# Minibinder design against a bacterial NADPH-dependent FMN reductase-like domain-containing protein

An arginine reaches from a target helix to hydrogen-bond with the binder's backbone, beside a strand bearing two consecutive isoleucines. This site belongs to a bacterial NADPH-dependent FMN reductase-like domain-containing protein, and the binder is a 77-residue helical miniprotein.

Target sequence: MRLIMSDRPLNITLRGAETRYFDLSSLRIAPCMGCFRCWTKTPGQCVIRDDATTVYPCIAQSDRVIYVSRLRYGGYDSVMKTMLERAIPIQQAFIRIHKGETHHVQRAVRPKKATIVAYGDTGEEERDLFRRLVARNATNMSFEHYDIIFTTEAMVDDVVNKILEIWEES

Starting binder: QSEEEREFVRELRGGFVVIHNIKILIAMLELMEPQIKSKELREKAKELREQLEKLPSDASNEEMQEVVQRFLRKYFQ

Co-folded model of the target and the binder:
């Protein structure tokens, strides 16, 4: 599966089989409560039933991802950050619970070739903070390989469409 | 150096250093070129893109950065 996950609407052309696109700004996703029930009471599942329930299985099953986020204070913006904070603990709880189970369960968590499109008018200091953040989180986000593109808000759609064209050439 | 030139050099030295896929780097240059107001700078950016296009599609990050650094030394010392 190929996944595009964005903090805003994108004007893009989807191509190929098994491509999913989420505009997170149009979804109802509550912040993680920090309750750890996805480790204890409902293993691999969050007790909050909202639109994140549809998104995090697609994150787990994808092997090529585009994450589109405005850069805020050297990190993801609140829309993307909220989704990632819900998804990462669930994915890690799922991997731990299913160790030693069938290969079918193990294939539900795929290593990813990721392209992160960080947009906004940002200085080098903030970009350096974001590079370090992505490097620290790469293992937890299952990135086998990643690229970071810094761009302006006006260019986001064109950048994403270029990446999608590259996906179709491979 | 104009402000536009300083921004272009900043992107080459900082922004593009975390792009390891040569196809993505070439695509970013293709998107930047029409936005460059200076004809001279646009022609230099096109030269860089054409030099990168001569590399194989599986070129290493070291090969890519060598082309970029040679270009920077040629025009922006």
């Amino acid at each position: 599966m190929r996944l595009i996950m964005s903090d805003r609407p994108l004007n893009i052309t989807l191509r190929g089989a098994e491509t999913r696109y989420f505009d997170l700004s149009s979804l109802r996703i509550a912040p993680c409560m920090g309750c750890f029930r996805c480790w204890t009471k409902t293993p691999g599942q969050c007790v909050i039933r909202d639109d994140a329930t549809t998104v995090y299985p697609c994150i787990a099953q994808s092997d090529r991802v585009i994450y589109v986020s405005r850069l805020r204070y050297g990190g993801y913006d609140s829309v993307m950050k909220t989704m990632l904070e819900r998804a990462i603990p669930i994915q890690q709880a799922f991997i731990r619970i299913h160790k030693g189970e069938t290969h079918h369960v193990q294939r539900a968590v795929r290593p990813k070739k990721a392209t992160i499109v960080a947009y906004g008018d940002t200085g080098e200091e903030e970009r350096d903070l974001f590079r370090r953040l992505v490097a620290r989180n790469a293992t937890n986000m299952s990135f086998e390989h990643y690229d970071i593109i810094f761009t302006t808000e006006a260019m986001v759609d064109d950048v994403v469409n270029k990446i999608l064209e590259i996906w179709e050439e491979s | 150096q104009s402000e536009e030139e300083r921004e272009f050099v900043r992107e080459l030295r900082g922004g593009f250093v975390v792009i390891h896929n040569i196809k993505i780097l070439i695509a970013m240059l293709e998107l930047m070129e029409p936005q460059i107001k200076s004809k001279e700078l646009r022609e230099k950016a096109k030269e860089l893109r054409e030099q990168l296009e001569k590399l194989p599609s599986d070129a290493s990050n070291e090969e890519m950065q060598e082309v970029v650094q040679r270009f920077l030394r040629k025009y922006f010392q």

All structures and binding effects here are computed estimates that await experimental confirmation. Each candidate mutates the current lead, initially the starting binder, and the contact partners named belong to the target.

## Arg10Asp + Gly14Glu + Asn21Lys + Lys23Tyr

Binder Arg10 sits near the like-charged Arg127, Gly14 makes the backbone hydrogen bond to Arg131, Asn21 grazes Asp147, and Lys23 rests on Ile166. The model says these mutations greatly weaken the interface. No reliable pose emerges, possibly because glutamate crowds the space glycine leaves open.

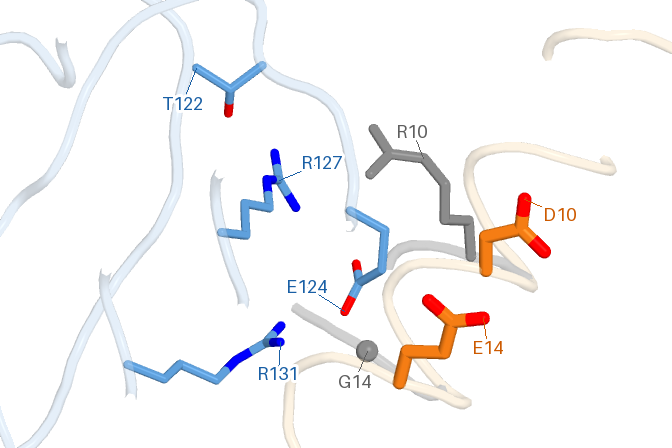
Gly14Glu and Arg10Asp overlaid on the earlier pose near Arg127 and Arg131, with old side chains gray, new ones orange and target residues blue. Throughout, dashed lines are the polar contacts of just the one model drawn; the text follows the consensus of the predictions, so the two can differ.

## Ser2Thr + Val18Ser

Ser2 has no stable contact, while Val18 in helix 1 touches Arg131 and Ile148 and pairs backbones with the latter. This variant's predicted affinity rises far above the starting binder's, making it the current lead. Ser18 keeps both Ile148 interactions and hydrogen-bonds to Arg131. A small hydroxyl plausibly suits that arginine better than valine's methyls, although Val18Ser is not tested alone.

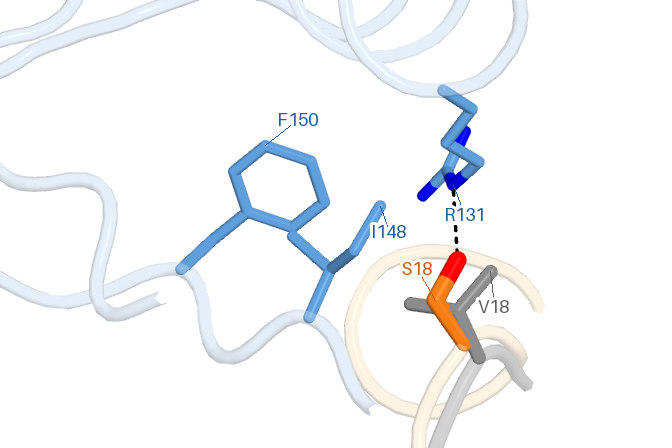
Val18Ser beside target Arg131, Ile148 and Phe150.

## Glu11Asn + Gly15Asn + Ser18Phe + Ile19Val

Glu11 forms a salt bridge with Arg127, Gly15 skims the surface nearby, Ser18 bonds to Arg131 and Ile148, and loop residue Ile19 covers Ile149. If these mutations go ahead, the current lead is expected to remain much the better binder. The candidate has no dependable pose, perhaps because it removes the side chains that partner both arginines.

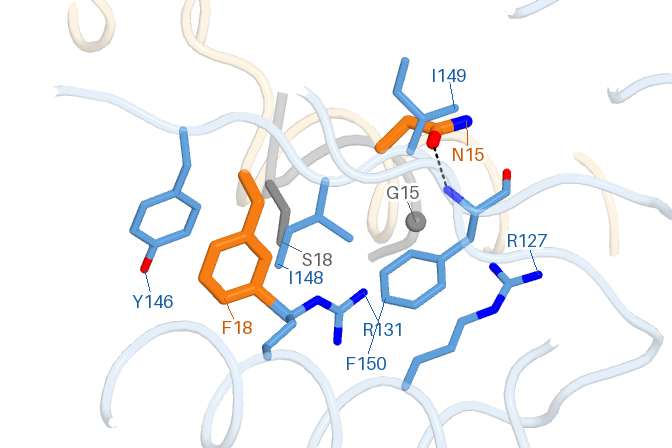
Ser18Phe and Gly15Asn near target Arg127, Arg131 and Ile148.

## His20Glu + Asn21Gln + Met28Glu + Glu30Ile

Loop residues His20 and Asn21 make backbone hydrogen bonds with Asp147. In helix 2, Met28 lies against Ile149 and Val159, and Glu30 pairs with Lys162. Predicted recognition is far poorer than in the current lead. Placement is uncertain, with a charge on a hydrophobic patch and a lost salt bridge as plausible causes.

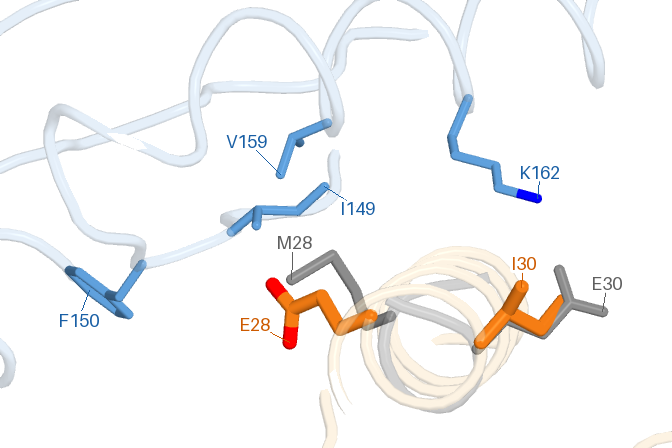
Met28Glu and Glu30Ile overlaid on the earlier pose near target Ile149, Val159 and Lys162.

## Ser18Ile + Ile24Arg

Ser18 bonds to Arg131 and Ile148, while Ile24 in helix 2 sits against Asp147 and Ile149. The model says the pair weakens the interface severely. It finds no convincing pose: isoleucine lacks serine's hydroxyl, and arginine may be too long and polar for position 24.

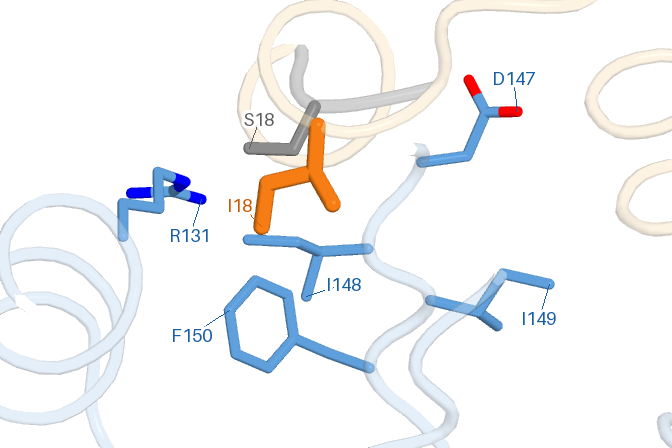
Ser18Ile overlaid on the earlier pose beside target Arg131 and Ile148.

## Gly14Arg + Lys23Tyr + Leu31Arg + Gln35Met

Gly14 bonds to Arg131, Lys23 touches Ile166, and Gln35 touches Met155. Leu31 in helix 2 nestles among Met155, Asp158, Val159 and Lys162. Computed affinity sinks far below the current lead's. The binding mode is unresolved, and either new arginine could be too bulky for its place.

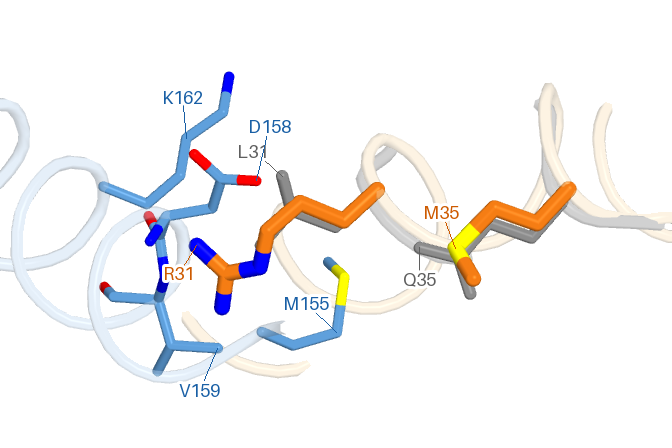
Leu31Arg and Gln35Met overlaid on the earlier pose near target Met155, Asp158 and Val159.

## Ile19Glu + Glu30Lys + Leu31Ile + Gln35Met

Ile19 covers Ile149, Glu30 pairs with Lys162, and Leu31 and Gln35 share Met155. With these mutations, the current lead is predicted to stay the far stronger binder. No trustworthy pose results, perhaps because glutamate suits Ile149 poorly and lysine repels Lys162.

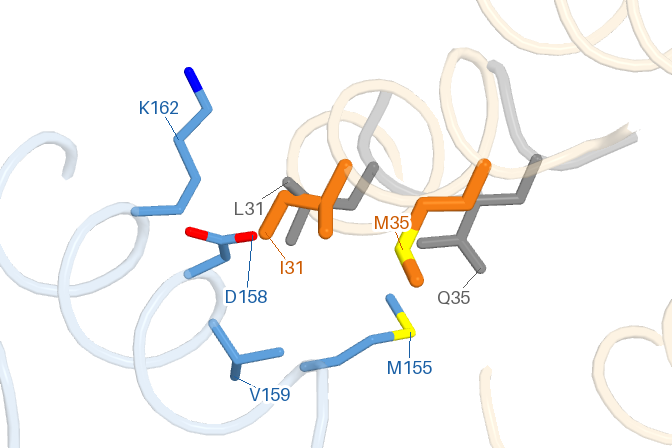
Leu31Ile and Gln35Met beside target Met155, Val159 and Lys162.

## Ile24Leu + Leu31Phe

Ile24 meets the target strand at Asp147 and Ile149, and Leu31 meets the helix around Val159. Modelled recognition is much poorer than in the current lead. Both positions keep their partners and Leu24 adds Ile163 and Ile166, yet binder Ser18 loses its bond to Arg131 and Glu30 its bridge to Lys162. The reshaped packing may pull these polar pairs apart.

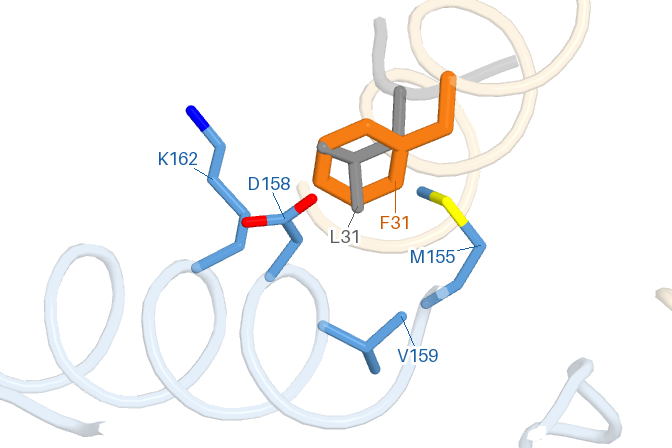
Leu31Phe among target Met155, Asp158, Val159 and Lys162.

## Gln51Ala + Asn61His

Gln51 in helix 3 and Asn61 in helix 4 have no lasting target contact. The model says the mutations strengthen the interface, and both join the current lead. Neither new residue engages the target steadily, so contacts do not explain the gain.

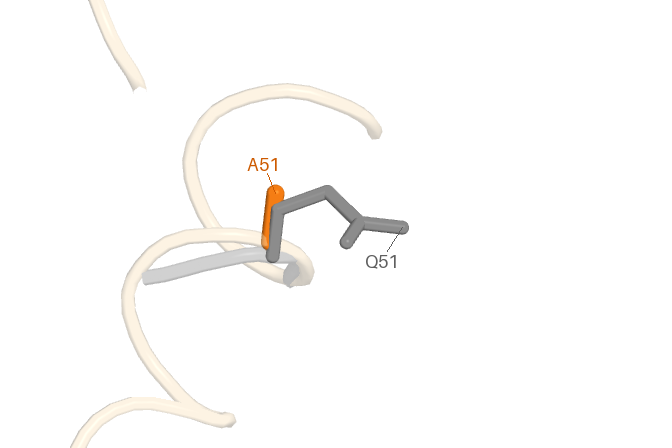
Gln51Ala, with no target residue near enough to draw.

## Glu30Asp + Leu31His

Glu30 bridges to Lys162, and Leu31 lies against the same target helix. The variant's predicted affinity falls far below the current lead's. Its pose is unreliable; aspartate may reach the lysine less easily, and histidine may be too polar beside Val159.

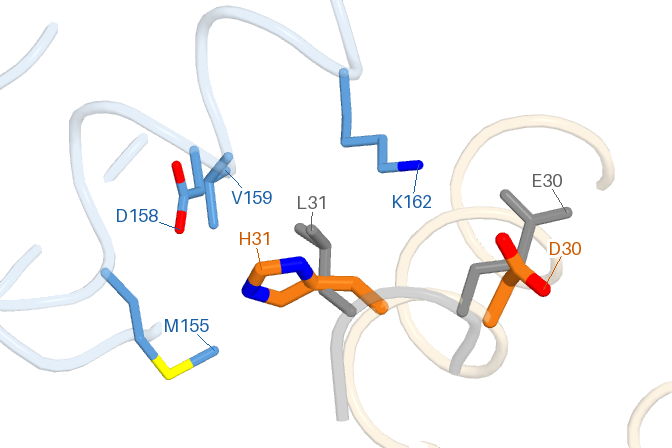
Leu31His and Glu30Asp near target Asp158, Val159 and Lys162.

## Ile19Leu + Lys23Tyr + Ile24Thr + Glu30Ala

Ile19 and Ile24 share Ile149, Lys23 touches Ile166, and Glu30 pairs with Lys162. If these changes are made, the current lead is expected to bind far better than the result. No clear pose appears, plausibly because altered packing over Ile149 compounds the loss of a salt bridge.

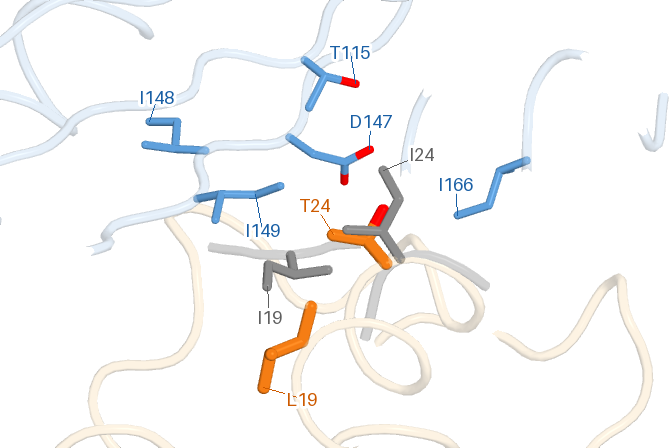
Ile24Thr and Ile19Leu overlaid on the earlier pose near target Asp147, Ile149 and Ile166.

## Arg10Gln + Gly15Glu + Lys23Arg + Leu31Ile

Arg10 and Gly15 only brush the target, Lys23 rests on Ile166, and Leu31 sits around Val159. Predicted recognition is far poorer than in the current lead. Glu15 nevertheless gains a salt bridge to Arg127 and Arg23 one to Glu169, while Gln10 has no steady partner and Ile31 loses Asp158. These contacts do not readily explain so large a drop.

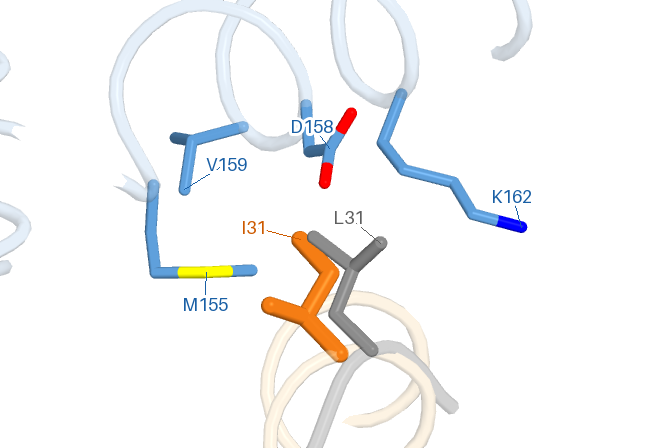
Leu31Ile among target Met155, Asp158, Val159 and Lys162.

## Glu11Lys + Lys23Leu

Glu11 pairs with Arg127, and Lys23 leans on Ile166. The model says these mutations sharply weaken the interface. The binder adopts another pose, with Lys11 bridging to Asp147 and Leu23 hardly reaching Ile166. Repulsion from Arg127 may drive the move.

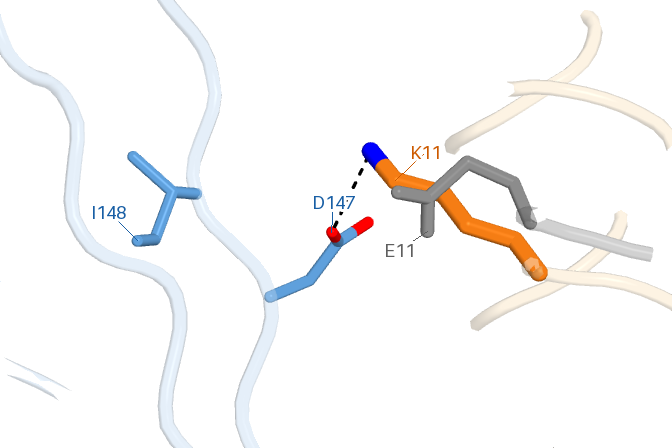
Glu11Lys near target Asp147 and Ile148, with the old binder overlaid on the new pose.

## Gln1Met + Asn21Asp + Lys46Arg + Gln69Arg

Of the four original residues, only Asn21 holds a steady contact, its backbone hydrogen bond with Asp147. Predicted affinity rises above the current lead's, and all four mutations carry forward. Asp21 keeps that bond and adds a salt bridge to Lys113, which may outweigh the like charge of Asp147. The other three mutations could also contribute.

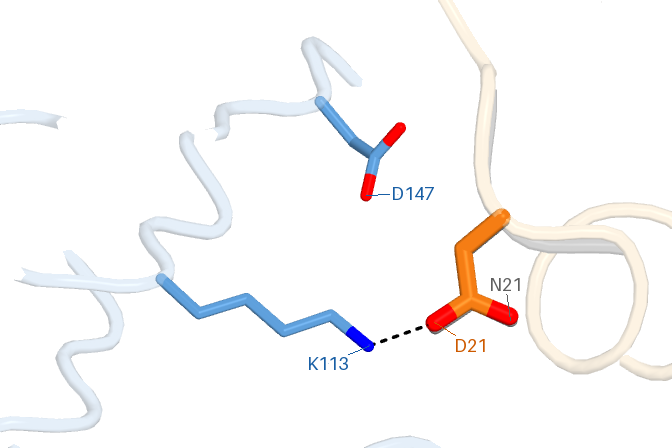
Asn21Asp beside target Lys113 and Asp147.

## Glu11Trp + Ile19Val + Ile24Gln + Met28Glu

Glu11 bridges to Arg127, while Ile19, Ile24 and Met28 surround Ile149. If these mutations go ahead, the current lead is predicted to remain far superior. The binder relocates, with Trp11 and Glu28 on target Tyr73, and Val19 and Gln24 near target Leu133. Losing the salt bridge and much of the hydrophobic cluster probably undermines the original pose.

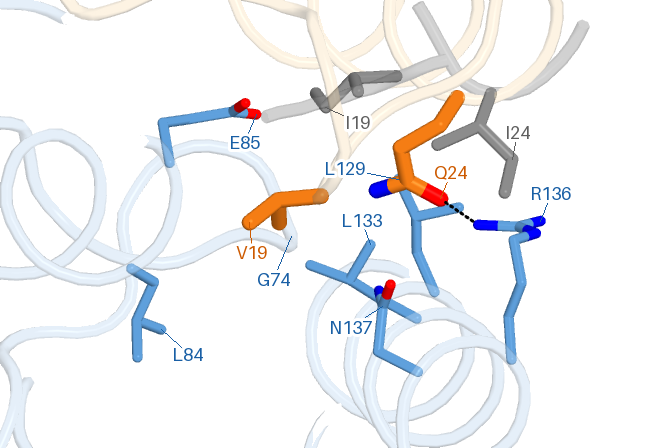
Ile19Val and Ile24Gln near target Leu84, Glu85, Leu129 and Leu133, with the old binder overlaid on the new pose.

## Ala27Val + Met28Asn

In helix 2, Ala27 abuts Lys162 and Met28 spans Ile149 and Val159. Computed recognition is far poorer than in the current lead. No credible pose emerges; valine may crowd the lysine, and the short, polar asparagine may leave the hydrophobic patch uncovered.

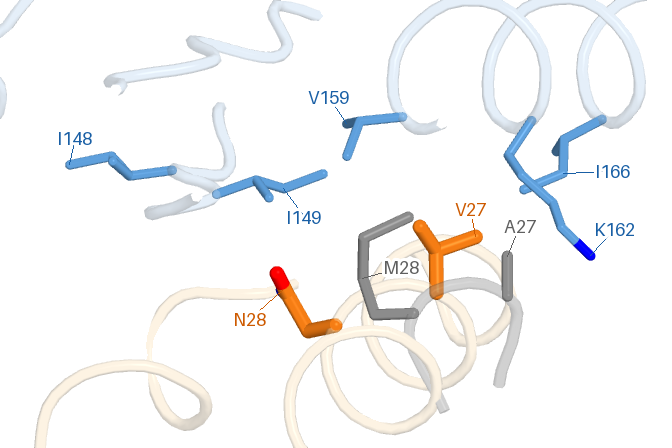
Ala27Val and Met28Asn near target Ile149, Val159 and Lys162.

## Gly14Asn + Glu30Arg

Gly14 bonds to Arg131, and Glu30 pairs with Lys162. The model says this combination greatly weakens the interface. In a different pose, Asn14 only grazes a patch around target Ser78 and Arg30 has no stable partner. Crowding at position 14 or charge reversal at 30 could be responsible.

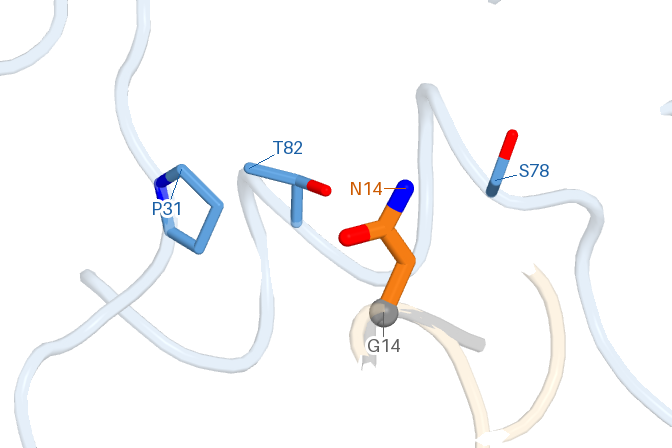
Gly14Asn near target Pro31, Ser78 and Thr82, with the old binder overlaid on the new pose.

## Glu11Gln + Ile19Leu

Glu11 bridges to Arg127, and Ile19 covers Ile149. Predicted affinity drops far below the current lead's. The pose shifts: Gln11 disengages, Leu19 moves to Asp147, Ser18 loses its backbone pairing with Ile148, and Ile24 leaves Asp147. The charge at 11, the shape at 19, or both seem to keep the binder aligned on the strand.

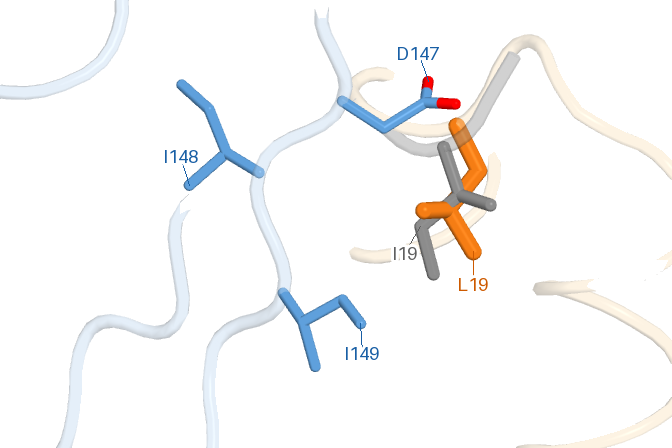
Ile19Leu beside target Asp147, Ile148 and Ile149.

## Gln1Met + Ser2Thr + Val18Ser + Asn21Asp + Lys46Arg + Gln51Ala + Asn61His + Gln69Arg

The best design overall carries these eight mutations. Its interface is modelled with confidence, and it is predicted to bind far better than the starting binder.

Final binder: MTEEEREFVRELRGGFVSIHDIKILIAMLELMEPQIKSKELREKARELREALEKLPSDASHEEMQEVVRRFLRKYFQ

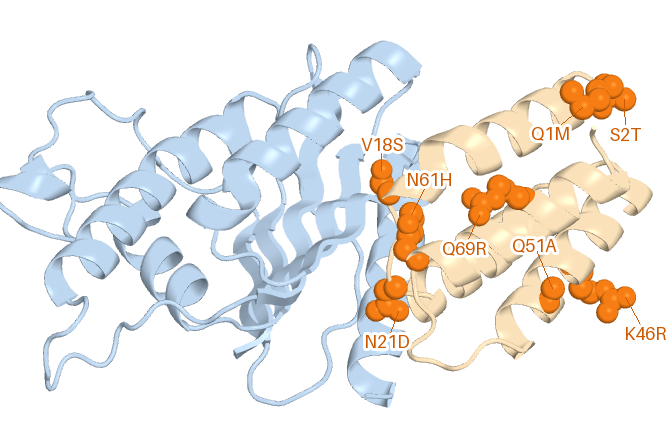
The final complex, with the target pale blue, the binder pale orange and side chains that differ from the start as orange spheres.

The predictions favor a binder that pairs its backbone with target Ile148 and covers Ile149 and Val159 with hydrophobic side chains, here Ile19, Ile24, Met28 and Leu31. Around that core, they favor acidic binder residues facing the target's positive charges: Glu11 for Arg127, Asp21 for Lys113 and Glu30 for Lys162. Small residues suit the approach to target Arg131, with glycine at binder position 14 and serine at 18.

Candidates fare poorly when they put charge into the hydrophobic cluster, enlarge positions 14, 15, 18 or 27, or replace Glu11 or Glu30. Even swaps between leucine and isoleucine accompany large predicted losses, and extra contacts do not guarantee a gain. Because every candidate combines mutations, these preferences are inferences, but they consistently favor preserving the core's shape and refining the polar contacts at its rim.